# Shaping a nanobody against a PH domain

The target is the PH domain of rat PH and SEC7 domain-containing protein 1.

Target sequence: AVYKHGALVRKVHADPDCRKTPRGKRGWKSFHGILKGMILYLQKEEYQPGKALSEAELKNAISIHHALATRASDYSKRPHVFYLRTADWRVFLFQAPSLEQMQSWITRINVVAA

Starting nanobody, numbered sequentially along the chain: QVQLVETGGGLVQPGGSLRLSCTASGFTVGGYMMNWVRQAPGKGLEWLSSILGAYGYPTYADSVKGRFTISRDNAKNTLYLQMNSLQPDDTAVYFCARGEGFGAPDEFDYWGQGTQVTVSS

In silico complex, binder last:
């Protein structure tokens, strides 16, 4: 089941295995985010039920299992930013379009991750 | 090379409408987050609206929600801003910009030259 979908902008903040996200590919990028099952999918197009994901779309997917989303109160360069820390020690920043959407993303992700 | 060119600005009476256009070259607008920003005389930059994704998912600042509509025509590589119910405090230079972020105009990488909108009786 889809728990939430909507616009997100993502930055790779920390990746202990730099081969997964080269340093030149860590800047802010916009996506349509889809929280489904234990996975956050990040794709350029809105989710279409029944359509298979491309290899590029699957490479952008993030396992939420044992992940933690928290408000990035120490990040002041743009509003409505939260961290996502994954079980494999990657850290992402995400920006939501509003405070309400940021809070909703945090809540939904943490419910799934628990 | 990346270029953005705004057109459609002008003088309009309070309550009136204008549609701004932003034609892009050097990249495909549908592949990037695109933005409208304005700067009133003597003021800082004010983010107004963004559109992202192939389906054109729009987002708006509270100050323009319900009055302004962002859209784009990927075949013409053009971004639009439909502005309704204009008031004198909407007077500003209006820019289109490419950049990845809601309300973060100081991080946008390419800007047009701007088009003046003046709302006056």
């Amino acid at each position: 089941a889809v728990y939430k979908h909507g616009a997100l902008v993502r930055k790779v903040h920390a990746d202990p295995d730099c081969r997964k996200t080269p340093r030149g590919k860590r800047g802010w990028k916009s996506f349509h985010g889809i929280l489904k099952g234990m996975i956050l999918y990040l794709q350029k197009e809105e989710y279409q039920p029944g359509k298979a994901l491309s290899e590029a779309e699957l490479k952008n997917a993030i396992s939420i299992h044992h992940a933690l989303a928290t408000r990035a109160s120490d990040y002041s360069k743009r509003p409505h930013v939260f961290y996502l820390r994954t079980a494999d020690w990657r850290v992402f920043l995400f920006q939501a379009p509003s405070l309400e959407q940021m809070q909703s993303w945090i809540t939904r992700i943490n419910v799934v991750a628990a | 090379q990346v270029q953005l060119v705004e057109t459609g600005g002008g003088l309009v009476q309070p309550g009136g409408s204008l549609r701004l256009s932003c034609t892009a070259s050097g990249f495909t607008v549908g592949g990037y987050m695109m933005n409208w920003v304005r700067q009133a005389p003597g003021k800082g930059l004010e983010w107004l609206s963004s559109i992202l994704g192939a389906y054109g998912y729009p987002t708006y600042a509270d100050s323009v929600k319900g009055r302004f509509t962002i859209s784009r025509d990927n075949a013409k590589n053009t971004l639009y801003l439909q502005m309704n119910s204009l008031q004198p405090d909407d007077t500003a230079v209006y820019f289109c910009a490419r950049g990845e972020g809601f309300g973060a105009p100081d991080e946008f990488d390419y800007w047009g030259q701007g088009t003046q909108v003046t709302v006056s009786s």

All structures and effects on binding described here are computed, not measured.

## Round 1

What does T59V + P105I do to the starting design?

The pair is predicted to be beneficial and becomes the current lead. In CDR2, T59 only grazes target P97, whereas valine rests against it, plausibly because a nonpolar side chain suits the proline ring. CDR3 position 105 has no lasting target contact before or after, though binder F102 gains one with target A7. Either change could be responsible.

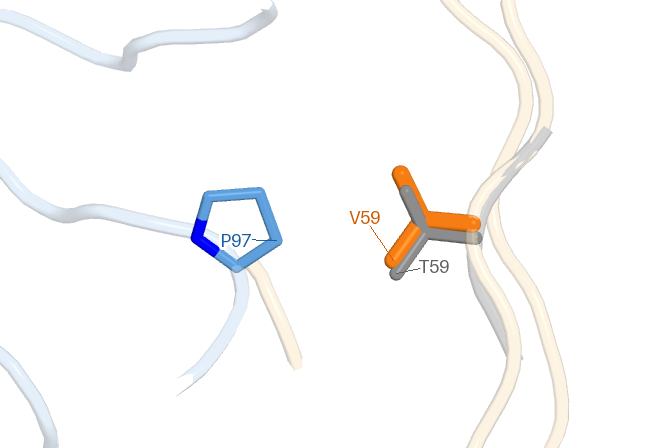
T59V beside target P97, with the old side chain in gray, the new one in orange and the target in blue. Here and below, any dashes link polar atoms that lie close in one sampled model; the text goes by what most predictions agree on, which may be fewer bonds.

## Round 2

How does the lead respond to E100D + G101V + E107R in CDR3?

This set is predicted to be strongly deleterious. In the lead, E100 lies against target W28 and K29 and hydrogen-bonds to S30, G101 skims the surface, and E107 forms a salt bridge with target R78. The variant cannot be placed reliably. A shorter acid, added bulk at 101 and a positive charge facing R78 could each contribute.

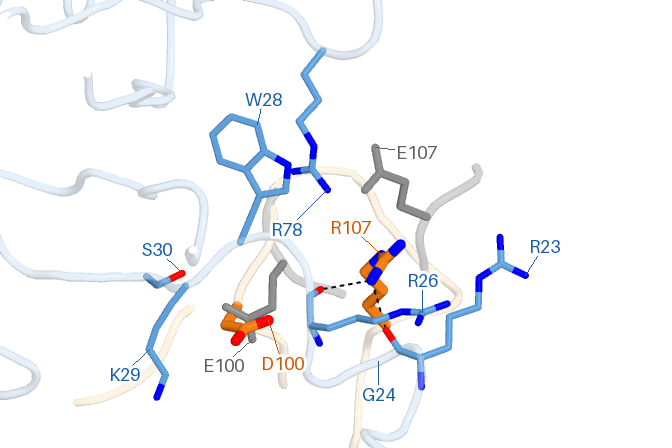
E100D and E107R, with target residues including W28, K29, S30 and R78.

## Round 3

What about Y55Q + G101L?

The predicted effect is severely deleterious, with no dependable binding geometry. Glutamine replaces the CDR2 ring that leans on target E45 and E46. Leucine adds a large side chain where glycine just brushes target V9, R78 and Q95, so crowding is one possible cause.

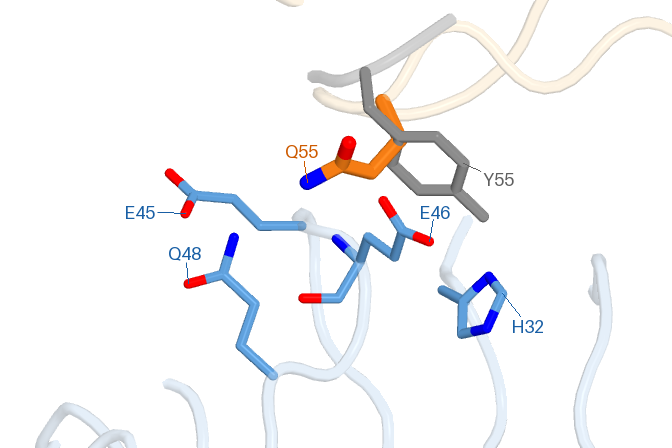
Y55Q overlaid on the lead's pose, near target H32, E45, E46 and Q48.

## Round 4

What follows from L52K + Y55D + F102N?

Together they are predicted to be highly deleterious. In the lead, CDR3 residue F102 nestles among target A7, V9, Q95, A96 and P97, while L52 in CDR2 touches target A7 and S30. The variant's position is uncertain, but polar replacements probably suit this largely nonpolar patch poorly. D55 may also be repelled by target E45 and E46.

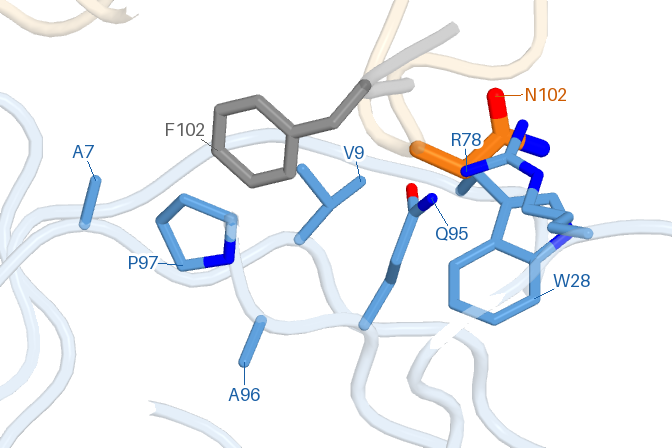
F102N on the lead's pose, among target A7, V9, Q95, A96 and P97.

## Round 5

How does Y55D + Y57M + F102T fare?

It is predicted to be strongly deleterious, and no trustworthy complex emerges. The binder gives up aromatic rings at Y55 beside target E45 and E46, at Y57 on target A7, and at F102. Threonine seems too small to span the surface that phenylalanine covers, although its share of the loss is unknown.

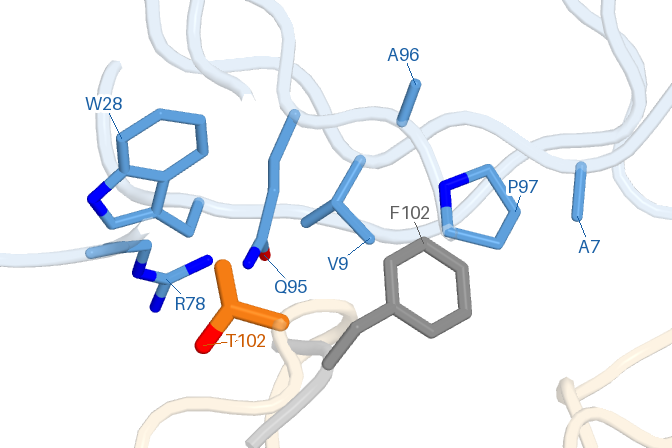
F102T superimposed on the lead's pose, with target A7, V9 and Q95 to P97.

## Round 6

What happens with E100V + F102V?

A heavily deleterious effect is predicted. With no reliable placement of the variant, the explanation rests on the lead's contacts. Valine cannot make the side-chain hydrogen bonds that E100 offers target S30, and at 102 it keeps the nonpolar character but lacks the ring's reach.

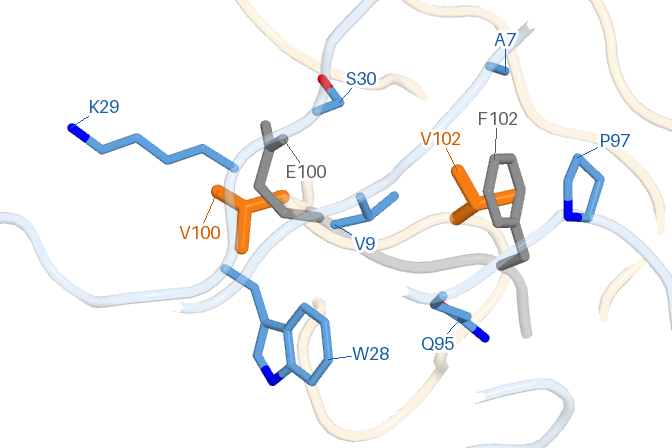
E100V and F102V on the lead's pose, near target V9, W28, S30 and P97.

## Round 7

Where does Y55T + V59I + G101I leave the design?

The combination is predicted to be very deleterious, so the lead stands. It shrinks the side chain next to target E45 and E46, enlarges the one on target P97, and yields no settled binding mode. Like the earlier replacements of G101, it suggests that CDR3 needs glycine's small size or flexibility, though none isolates that position.

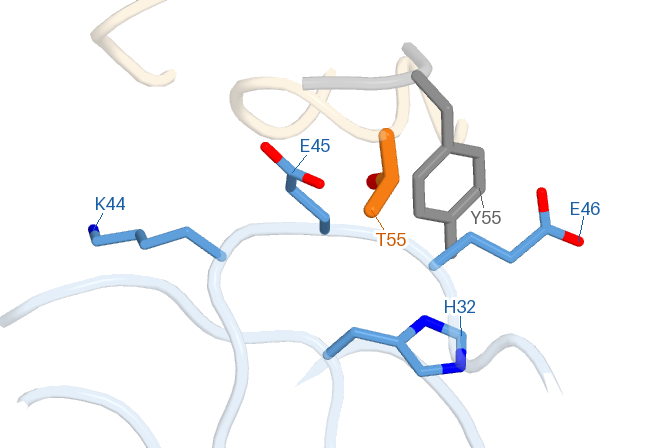
Y55T laid over the lead's pose, beside target H32, K44, E45 and E46.

## Round 8

What is the effect of L52I + Y55F + F102H?

Conservative as they look, these changes are predicted to be sharply deleterious, leaving the complex unresolved. Isoleucine alters the branching near target A7 and S30, and F55 lacks tyrosine's hydroxyl. Histidine keeps a ring at 102, but a smaller, more polar one that may match target A7, V9 and P97 poorly.

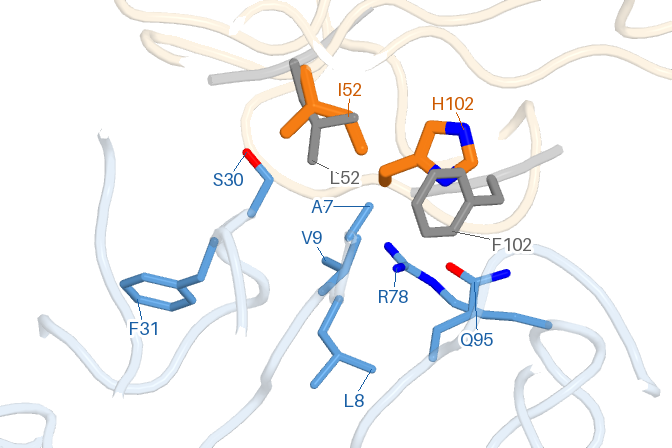
F102H and L52I on the lead's pose, with target A7, V9, S30 and Q95.

## Round 9

How does Y57I + A104E compare with the lead?

It is predicted to be strongly deleterious. The lead's Y57 touches target A7, and its A104, in CDR3, sits against target R78. Glutamate might seem a natural partner for arginine, yet the variant finds no convincing fit. There may be too little room at 104, or branched isoleucine may sit badly at 57.

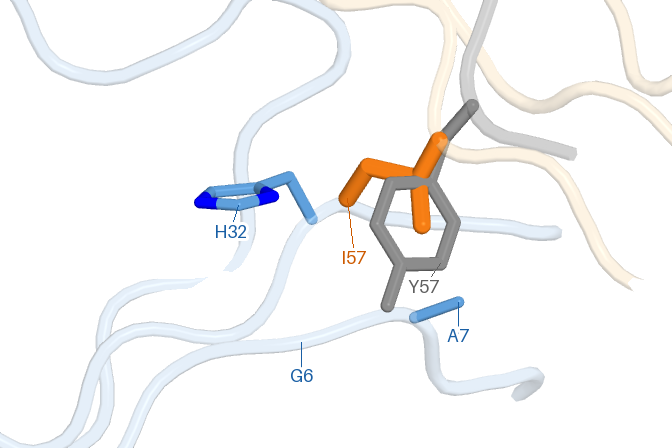
Y57I next to target G6, A7 and H32.

## Round 10

What comes of V29F + Y55G + Y57D?

This trio is predicted to be beneficial and is carried forward as the current lead. Where Y57 touched only A7 on the target, D57 meets G6 and A7, hydrogen-bonds to H32 and makes a backbone hydrogen bond to E46. These gains may outweigh the like charge of nearby E46.

G55 gives up the tyrosine's contacts with target E45 and E46, so that ring is dispensable here, and CDR1 position 29 still makes no steady contact. Binder L52 shifts from target S30 to H32, and binder A54 loses a backbone hydrogen bond with target K44. Glycine may let CDR2 resettle, but no single change can be credited.

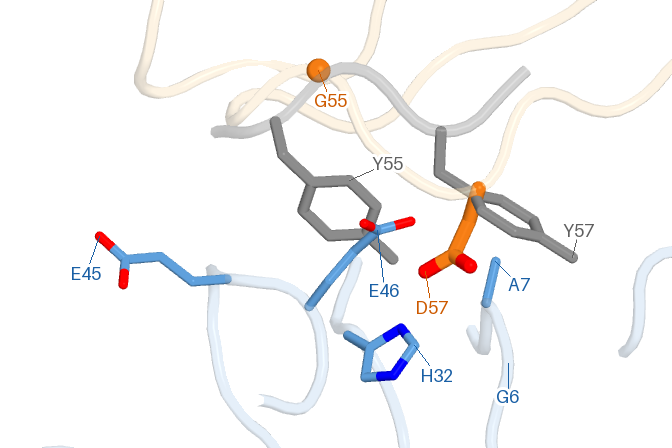
Y57D and Y55G with target G6, A7, H32, E45 and E46.

## Round 11

How does this lead take D57N + E100T + F102Y?

The result is predicted to be severely deleterious, and the binder's placement becomes unreliable. Asparagine removes the charge near target H32, and threonine may fall short of target S30. Tyrosine brings a hydroxyl into the mostly nonpolar site of F102, which by now includes target L8. Any of these could matter.

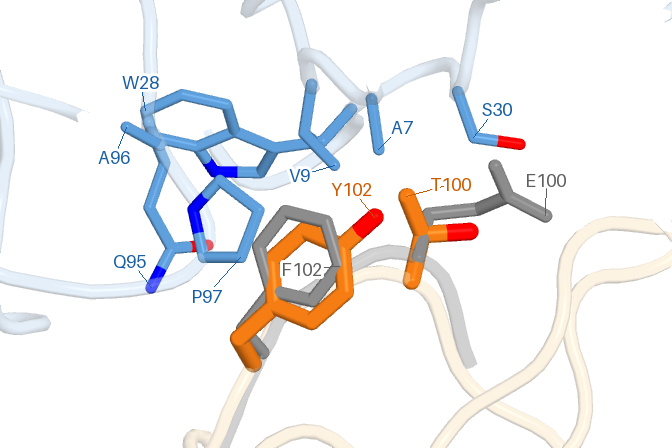
F102Y and E100T amid target A7, V9, W28, S30 and P97.

## Round 12

What does M33N + D57Q do?

It is predicted to be highly deleterious. In CDR1, N33 trades methionine's packing against target S30 for a hydrogen bond, while Q57 keeps none of aspartate's contacts. Binder F102 also loses target A7 and L8, and binder A104 loses target R78. The new hydrogen bond apparently cannot offset this wider loosening.

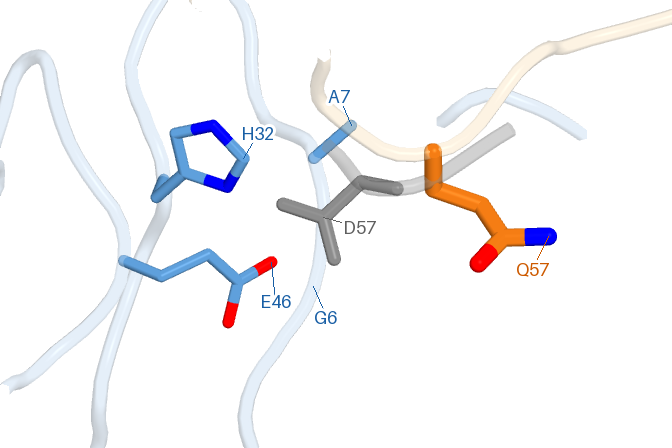
D57Q near target G6, A7, H32 and E46.

## Round 13

Does L52I + V59I make a difference?

Yes, the pair is predicted to be deleterious, though less so than the previous one. I52 keeps target H32 but exchanges A7 for S30, and I59 still rests on target P97. Binder D57 loses its backbone hydrogen bond to target E46. Side-chain shape may affect how CDR2 sits, even when the chemistry stays nonpolar.

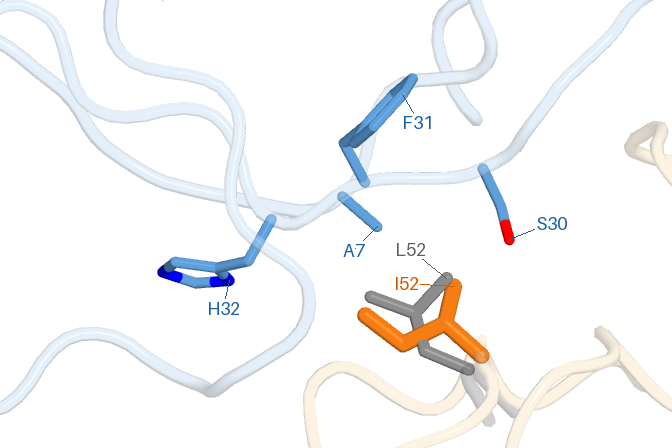
L52I with target A7, S30, F31 and H32.

## Round 14

And G56S + D57E?

These changes are predicted to be neutral and are not kept. Serine makes fuller contact with target E46 than glycine did. E57 retains target G6, A7 and the hydrogen bond to H32, but lacks the backbone bond to E46, and binder F102 loses target L8. Small gains and losses may cancel.

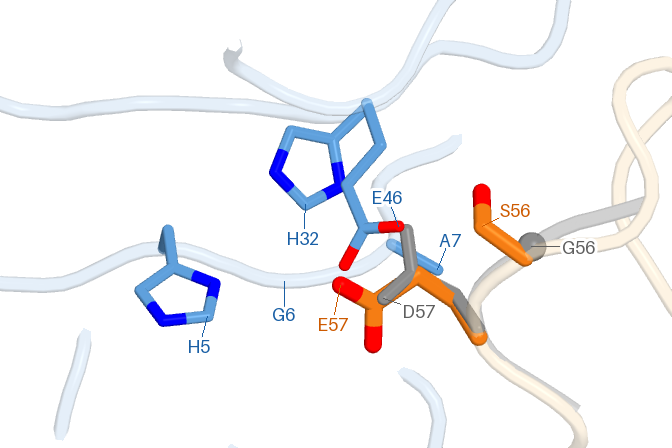
D57E and G56S beside target H5, G6, A7, H32 and E46.

## Round 15

What if the pair is A54F + D57E?

The prediction is again neutral, and the lead is unchanged. In CDR2, F54 reaches target K44 as well as the E45 that alanine touched. E57 has no persistent contact this time, and binder F102 loses target L8. The larger ring may compensate, or the contacts at 57 may be partly expendable.

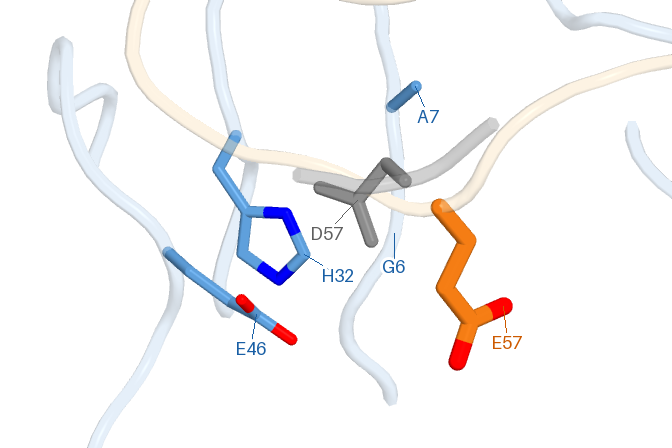
D57E with target G6, A7, H32 and E46.

## Round 16

How does D57E + V59T + E100D turn out?

It is predicted to be strongly deleterious, which the contacts do little to explain. D100 keeps the same partners as glutamate, and T59 still meets target P97. E57 hydrogen-bonds to target H5 instead of H32 and E46, and binder F102 loses target L8. Since D57E appeared in neutral pairs, suspicion falls on the shorter acid at 100, the polar threonine at 59, or both.

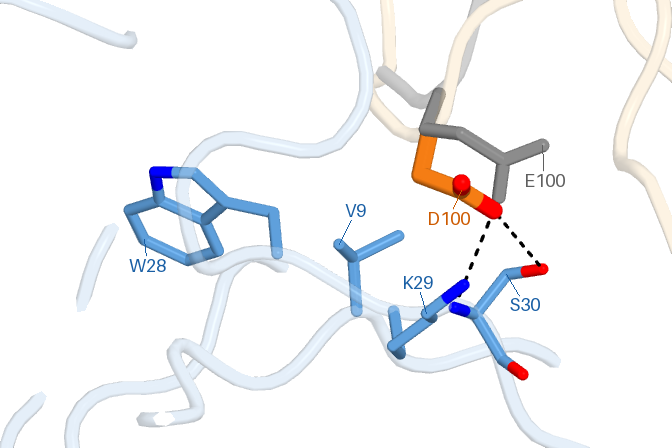
E100D beside target V9, W28, K29 and S30.

## Round 17

What does G30R + A54H bring?

The pair is predicted to be beneficial and becomes the current lead. In CDR1, where glycine had no stable contact, R30 forms a salt bridge with target E45. H54 touches both target E45 and E46, whereas alanine reached only E45. Binder L52 loses target H32, and D57 loses target G6 and its backbone bond to E46. A better match to the acidic loop plausibly outweighs those losses, though the two changes are not tested separately.

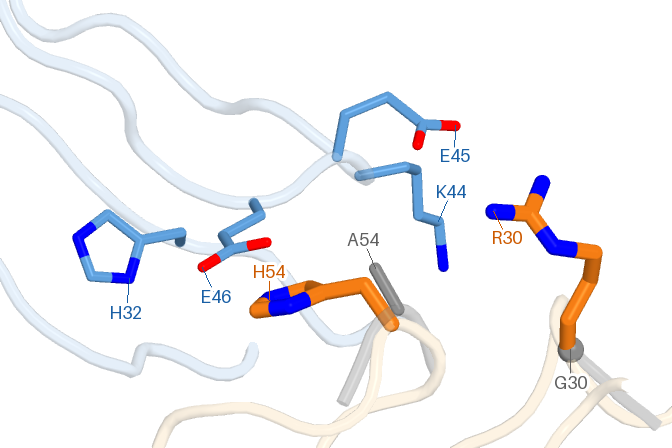
A54H and G30R near target H32, K44, E45 and E46.

## Which design ranks highest?

The round 17 design is the best overall and is predicted to bind far better than the start. It carries V29F + G30R + A54H + Y55G + Y57D + T59V + P105I, and its interface is modelled with confidence.

Final sequence: QVQLVETGGGLVQPGGSLRLSCTASGFTFRGYMMNWVRQAPGKGLEWLSSILGHGGDPVYADSVKGRFTISRDNAKNTLYLQMNSLQPDDTAVYFCARGEGFGAIDEFDYWGQGTQVTVSS

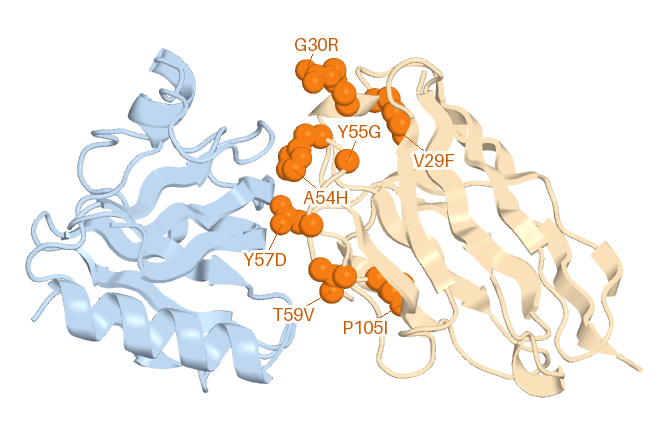
The whole final complex, with the target in pale blue, the binder in pale orange and side chains that differ from the start as orange spheres.

## What does this target want from a binder?

The predictions favor preserving the core of CDR3. F102 spreads a nonpolar ring over target A7, V9 and Q95 to P97, with a backbone hydrogen bond to Q95. E100 lies along target W28 and K29 and hydrogen-bonds to S30. Glycine is favored between them, while small A104 and acidic E107 meet target R78.

Around that core, the predictions favor nonpolar side chains at M33, L52 and V59, against target S30, A7 and P97 respectively. They also favor an acid at 57 near target H32, alongside glycine at 55, and R30 with H54 facing the target's acidic E45 and E46.

They argue against replacing F102, even with another ring, as well as shortening E100, adding bulk at 101 or 104, and reversing the charge at 107. Because every round combines changes, each of these single-position preferences remains an inference.